Mutating an antibody Fv against a Pseudomonas DUF2845 protein

The starting design was an antibody Fv that sat with loops from both chains against a DUF2845 domain-containing protein from an unclassified Pseudomonas.

Target: MSLIILMALTALSAQASMRCENGIASEGDSTEQVLRKCGAPASRKQTGMIEDRRVLDRRKFIGTEEWVYVPRGGMYQHLIFEGSKLVRILSHR

Starting design: VH: QVHLEESGGGLVKPGGSLRLSCVASGFTFSSYDMSWIRQAPGKGLEWLSYIFKKGGDTSNADSMKGRFTISRDNARSSLYLQVHSLRVEDTAVYYCARDYFHAYSDDDYFDHWGQGTLVTVSS VL: QSALTQPPSASGTPGQRVTISCSGSSSNIESYYLHWYQQLPGTAPKLLIYSDDERPSGVPDRFSGSRSGTSASLAISGLRSEDEADYYCAAEEANSVATVFGTGTKVTVL

Predicted complex (target, then binder):
Amino acid sequence: MSLIILMALTALSAQASMRCENGIASEGDSTEQVLRKCGAPASRKQTGMIEDRRVLDRRKFIGTEEWVYVPRGGMYQHLIFEGSKLVRILSHR
Amino acid sequence: QVHLEESGGGLVKPGGSLRLSCVASGFTFSSYDMSWIRQAPGKGLEWLSYIFKKGGDTSNADSMKGRFTISRDNARSSLYLQVHSLRVEDTAVYYCARDYFHAYSDDDYFDHWGQGTLVTVSS
Amino acid sequence: QSALTQPPSASGTPGQRVTISCSGSSSNIESYYLHWYQQLPGTAPKLLIYSDDERPSGVPDRFSGSRSGTSASLAISGLRSEDEADYYCAAEEANSVATVFGTGTKVTVL
């Protein structure tokens, strides 16, 4: 139990990030911040809707987006947004 | 002639705090990202923390999150690492390094290093 | 964060060729450039090879690097006593600004 709790804490401290020309795109950044730091992605698309858990009215929804960055010599970076907030970065070749 | 000089190390008890400094000269400090790397005695190199050339954006290794705070003062060409809650395993030489990054090639490396400052954590 | 794997030691006599391997993964060496640092006894590391196979000014051409798949190699030809040092590979790790260093190889000149 305590080791699992410690692993959850390390997972929270393992906030994903991506180095860009004008800063680090990190979980919690807005779409405007990511554009300013990293420029326009190679693609961006709406991927769905999720329930906005910050409000008591469970019928409120926010959009989800995926942005893809394609740096030369590196990995594709997929940035997942909920509303305008970056919540996850995934990498693949 | 790029020069980086660390200071602020020393002997400290477990649970203590230190502020490490790195003074840069021979280049435009505000044009470069910077990192801290450490090396425990007889051990290898471990990246600790990164700061963007203009400040604001930082990243820490997972093992250091919450205990280390990197900052910079570009007007004084100085880099800092504030370390709290020191443990015996934090005993190491701490290096500052100039962090070269090119977004087009997605490549980064440490092209210049300071001489290091020793932190010894012992009861 | 995981370390890149290097042999703990390598040795040779003056004039010989010594190679040092560096093994990683698809999230680092296979996807990103690989760098090498030299650490002479009692000194700070210095950049030896960058971007797989490039030498900074002042590094002799008897040092060379290569990368293929999830592995990299540093070669020292014409080994000299001043090459006795620790050698570390390093690469970026995916999803992070972190650098991952190798475990280090001590080169001894016999």

Numbering runs sequentially along each chain. Target Arg19 formed salt bridges with heavy-chain Asp33, Asp99 and Asp108, and lay against heavy-chain Tyr50 and Phe101 and light-chain Val97. CDR-H2 covered target Asn22 to Ile24, while CDR-L3 paired with the backbone of target Ser17. All structures, gains, losses and ties described here were computed, not measured.

1. Heavy-chain Tyr50Arg/Phe101Leu replaced two rings, the first touching target Arg19 and Ile24, the second Arg19 and Cys20. Honestly, the mutant looked like a step backward in the prediction. It gave no reliable pose, but losing aromatic packing and putting a positive charge beside an arginine could both have hurt.

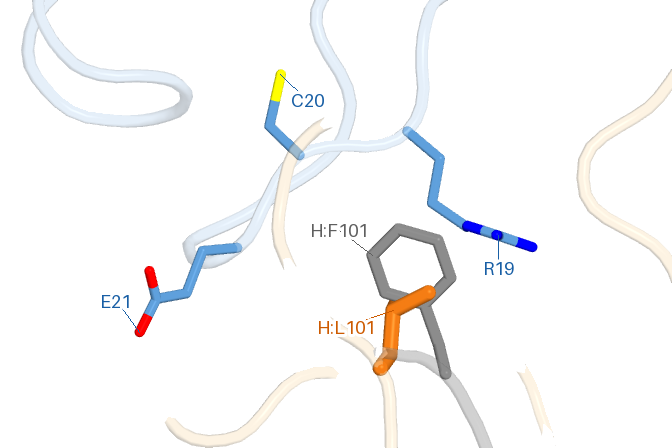
Heavy-chain Phe101Leu, with the old side chain gray, the new one orange, and target Arg19, Cys20 and Glu21 blue. Only one of the repeated predictions is pictured each time, with dashes for its possible hydrogen bonds; only those that persist from model to model count as bonds in the text.

2. Heavy-chain Asp57Tyr/Ser105Arg changed an aspartate that bonded to target Lys37 and the Ile24 backbone, and a serine that grazed target Arg72 and Gly73. The predicted call was reduced binding. The complex could not be placed with confidence, so blaming the missing salt bridge to target Lys37 is only an inference.

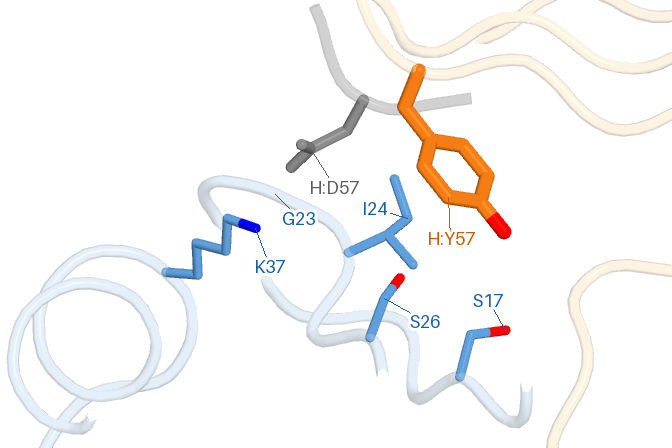
Heavy-chain Asp57Tyr with target Gly23, Ile24 and Lys37.

3. Heavy-chain Lys53Arg/Asp106Asn came with light-chain Ser26Thr. The aspartate had rested on target Pro71 and Gly74, while the lysine skimmed target Glu21 and the serine Met75 and Arg93. Recognition of the target was expected to continue essentially unaltered, and the starting design stayed. The asparagine lay against target Arg72, the arginine still skimmed Glu21, and the threonine had no lasting partner. These swaps were probably too conservative to matter.

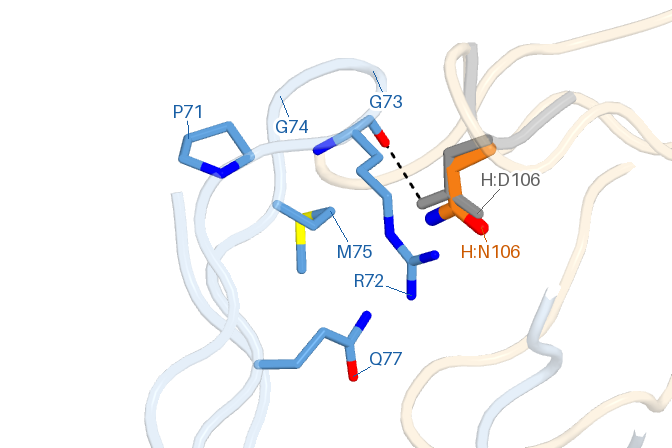
Heavy-chain Asp106Asn with target Pro71, Arg72 and Gly74.

4. Heavy-chain Phe101Ile came with light-chain Ser27Asp/Ala94Val. The phenylalanine had touched target Arg19 and Cys20, the alanine target Met75, and the serine nothing consistently. Affinity was estimated to be lower than that of the running best. No dependable pose emerged, though a branched side chain may cover an arginine less well than a flat ring.

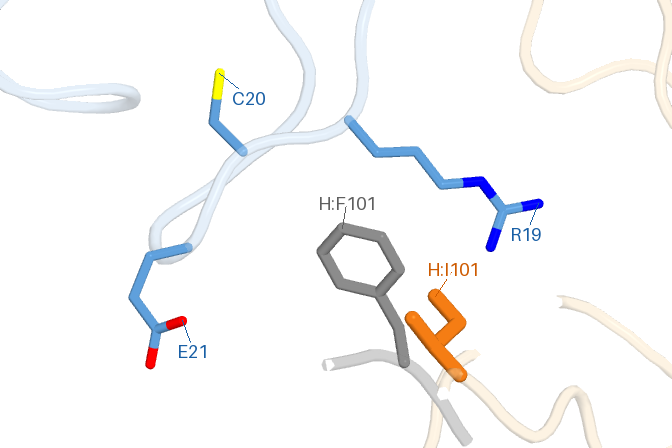
Heavy-chain Phe101Ile with target Arg19, Cys20 and Glu21.

5. Heavy-chain Ala103Ser added a hydroxyl to a residue lying against target Glu21. As modelled, this looked like a wash, and it was not kept. Serine made the same contact, apparently without finding a useful hydrogen bond.

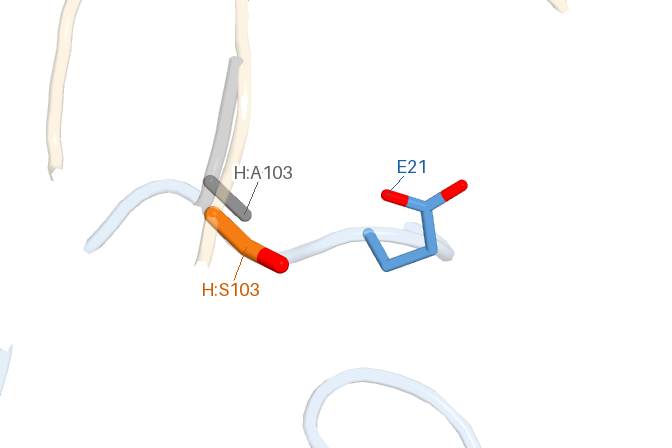
Heavy-chain Ala103Ser with target Glu21.

6. Heavy-chain Ala103Leu/Ser105Leu and light-chain Ala94Leu enlarged residues that had, respectively, touched target Glu21, grazed Arg72 and Gly73, and touched Met75. The predicted call was greatly enhanced binding, making this the running best. The pose shifted, with heavy-chain Leu103 reaching target Cys20 and Arg72 while the other leucines made only glancing contact. Backbone hydrogen bonds appeared from heavy-chain Tyr104 to target Gly73 and from light-chain Glu30 to target Arg93, although light-chain Ser31 and Tyr32 eased off target Met75. Better filling by heavy-chain Leu103 is plausible, but no mutation was isolated.

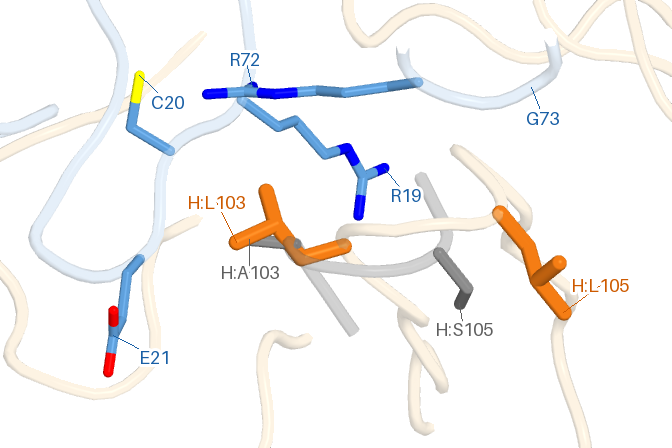
Heavy-chain Ala103Leu/Ser105Leu with target Cys20, Glu21, Arg72 and Gly73.

7. Heavy-chain Phe52Thr/Tyr104Phe altered a ring spanning target Glu21, Asn22 and Gly23, and a tyrosine whose backbone bonded to target Gly73. Recognition was expected to deteriorate sharply. There was no trustworthy pose to inspect. Losing the ring at heavy-chain position 52 seems the likelier cause, since a backbone bond does not require tyrosine's hydroxyl.

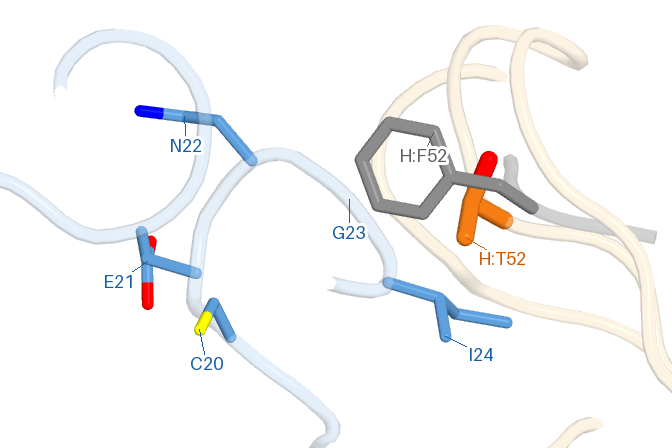
Heavy-chain Phe52Thr with target Glu21, Asn22 and Gly23.

8. Light-chain Ser31Asp put a charge on a residue that only brushed target Met75 and Arg93. Estimated affinity fell below that of the running best. The aspartate leaned on target Met75 and made a backbone hydrogen bond to Arg93, contacts that do not explain the drop.

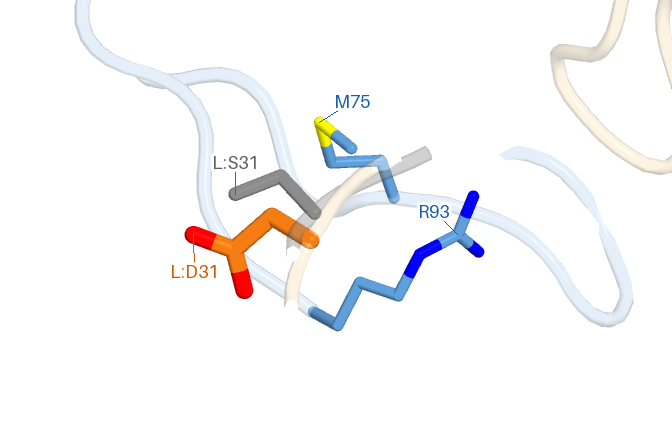
Light-chain Ser31Asp with target Met75 and Arg93, the old binder overlaid on the new pose.

9. Heavy-chain Phe52Tyr/Leu105Tyr came with light-chain Ser31Thr. The phenylalanine had covered target Glu21 to Gly23, with the leucine loosely beside target Arg72 and Gly73 and the serine beside Met75 and Arg93. Honestly, the computed result looked like a setback. Heavy-chain Tyr52 hydrogen-bonded to the target Glu21 backbone, heavy-chain Tyr105 stayed peripheral, and the threonine met target Met75. No culprit stood out, though a new hydrogen bond need not repay the cost of stripping water from a hydroxyl.

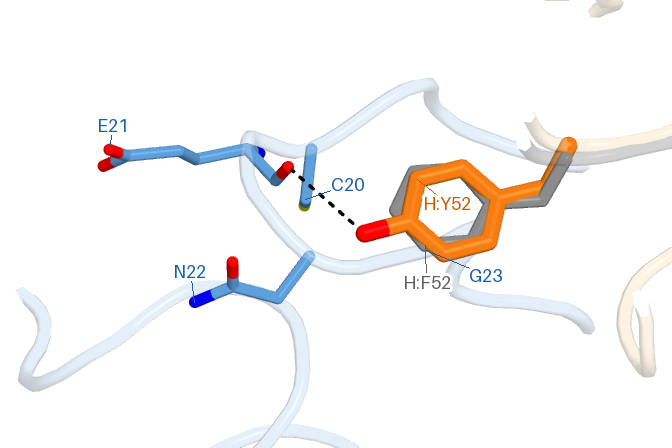
Heavy-chain Phe52Tyr with target Glu21, Asn22 and Gly23.

10. Heavy-chain Phe101Tyr and light-chain Val97Thr changed residues flanking target Arg19, the valine also touching target Ile24. The predicted call was weaker binding. Both still met target Arg19, but the threonine traded Ile24 for hydrogen bonds to target Ser17, and light-chain Asn95 switched backbone partners from target Ile89 to Ser91. Added polarity may have been a poor exchange for nonpolar packing.

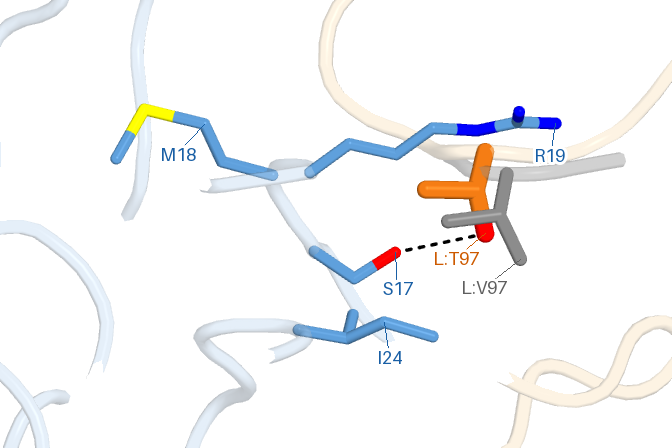
Light-chain Val97Thr with target Ser17, Arg19 and Ile24.

11. Heavy-chain Tyr104Glu and light-chain Tyr32Leu replaced two tyrosines, the first bonded through its backbone to target Gly73, the second by now without a stable contact. Recognition was expected to improve, and both mutations were carried forward. Glutamate kept the backbone bond and leucine remained unengaged. Elsewhere, heavy-chain Trp47 met target Ala14 and heavy-chain Asp62 paired backbones with target Ser13, so the benefit may have been indirect.

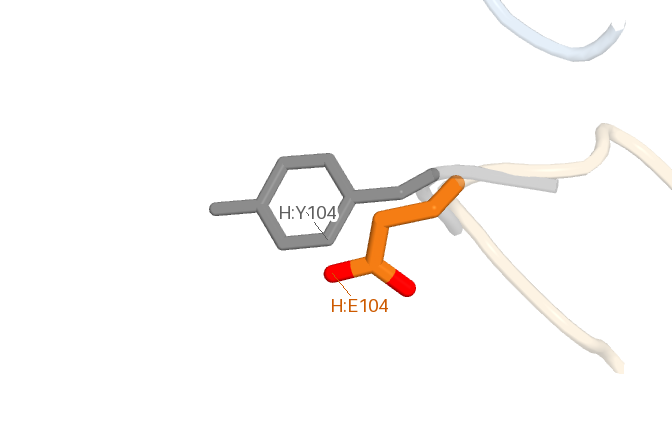
Heavy-chain Tyr104Glu, with no target residue near enough to draw.

12. Heavy-chain Tyr50Trp/Asp106Asn enlarged the ring against target Arg19 and Ile24 and neutralized the aspartate against target Arg72. Affinity was estimated to be far lower than that of the running best. Both residues kept their partners, but the heavy-chain framework lost its hold on target Ser13 and Ala14. Since the asparagine had been tolerated in mutant 3, tryptophan's bulk is the stronger suspect.

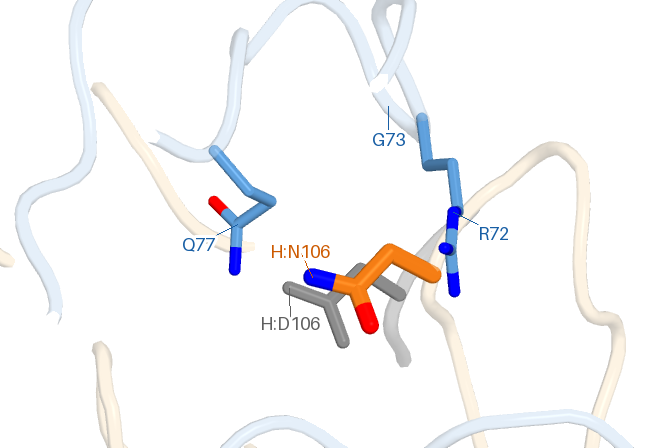
Heavy-chain Asp106Asn with target Arg72, Gly73 and Gln77.

13. Heavy-chain Tyr50Arg/Ser59Arg came with light-chain Leu94Ser. The tyrosine had touched target Arg19 and Ile24, the serine had grazed target Ala14, Gln15 and Ile24, and the leucine had settled against target Met75 and Ser91. In the model, this looked like a long step backward. The pose moved, heavy-chain Arg50 sat close to target Arg19, heavy-chain Arg59 met target Ile24, and light-chain Ser94 disengaged. Charge repulsion probably contributed, consistent with mutant 1, despite a new salt bridge from heavy-chain Lys53 to target Glu21.

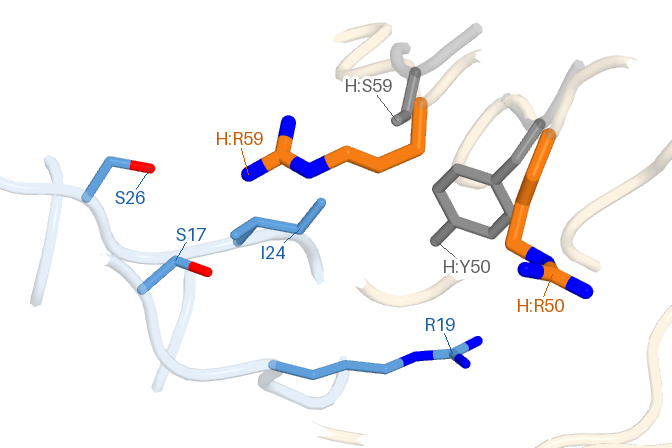
Heavy-chain Tyr50Arg/Ser59Arg with target Arg19 and Ile24, the old binder overlaid on the new pose.

14. Light-chain Val97Leu lengthened a side chain nestled against target Arg19 and Ile24. The predicted call was greatly reduced binding. Leucine kept both partners, but heavy-chain Phe52 slid from target Glu21 toward Ile24, and framework contacts with target Ser13 and Ala14 disappeared. The site was probably too snug for an extra carbon.

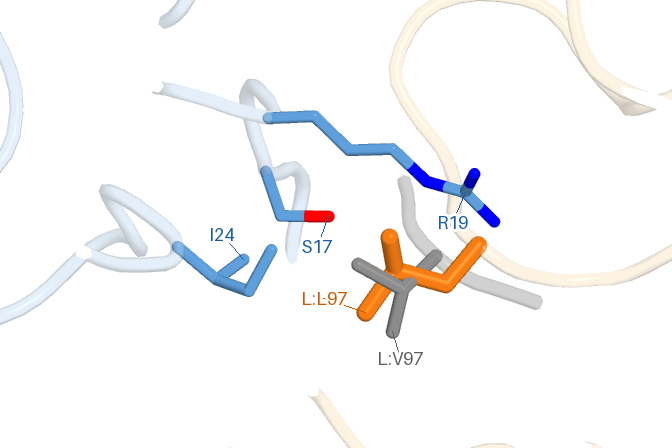
Light-chain Val97Leu with target Ser17, Arg19 and Ile24.

15. Heavy-chain Asp108Gly removed a side chain that formed a salt bridge with target Arg19. Recognition was expected to improve, and this became the running best. Glycine hardly reached that arginine, so the contacts do not explain the gain. Perhaps it relieved crowding among the binder's acids or let CDR-H3 relax.

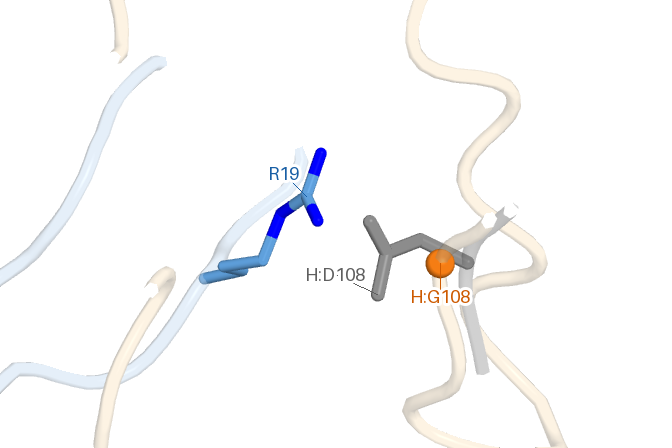
Heavy-chain Asp108Gly with target Arg19.

16. Light-chain Ser31Asp returned in a background where the serine rested on target Met75. Estimated affinity was close to that of the running best, which was retained. The aspartate kept that contact and added a salt bridge to target Arg93, while light-chain Glu93 reached target Leu12 and Ser13. The bridge, absent in mutant 8, may have merely offset the cost of bringing a charge into the interface.

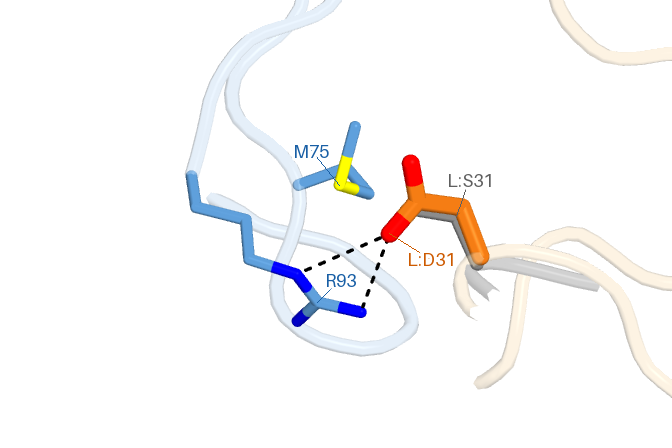
Light-chain Ser31Asp with target Met75 and Arg93.

The overall best was mutant 15, carrying heavy-chain Ala103Leu/Tyr104Glu/Ser105Leu/Asp108Gly and light-chain Tyr32Leu/Ala94Leu. It was predicted to bind far better than the start, with a confidently modelled interface.

Final design: VH: QVHLEESGGGLVKPGGSLRLSCVASGFTFSSYDMSWIRQAPGKGLEWLSYIFKKGGDTSNADSMKGRFTISRDNARSSLYLQVHSLRVEDTAVYYCARDYFHLELDDGYFDHWGQGTLVTVSS VL: QSALTQPPSASGTPGQRVTISCSGSSSNIESLYLHWYQQLPGTAPKLLIYSDDERPSGVPDRFSGSRSGTSASLAISGLRSEDEADYYCAAEELNSVATVFGTGTKVTVL

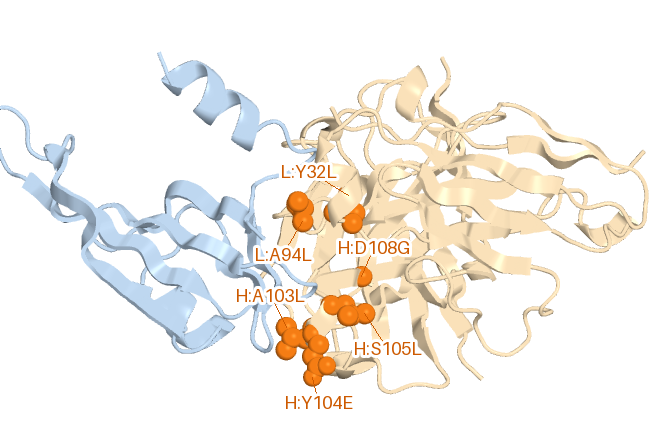
The final complex, with the target pale blue, the binder pale orange, and side chains that differ from the start as orange spheres.

The predictions favor surrounding target Arg19 with acids (heavy-chain Asp33 and Asp99, light-chain Glu92) and closely fitted packing, although heavy-chain position 108 did better as glycine than as another acid. Heavy-chain Phe101 and light-chain Val97 flanked that arginine, while heavy-chain Tyr50 and Phe52 covered target Glu21 to Ile24. Polar anchoring came from heavy-chain Asp57 at target Lys37, and from the backbones of light-chain Asn95 and Ser96 at target Ser17. Leucines at heavy-chain 103 and 105 and light-chain 94 were favored as a set, as was heavy-chain Glu104 with light-chain Leu32.

The same predictions argue against positive charge beside target Arg19, extra bulk at light-chain 97 or heavy-chain 50, and replacing either interface phenylalanine, though only the light-chain 97 case was tested alone. They also favor preserving the framework contacts with target Ser13 and Ala14, whose loss repeatedly accompanied large drops.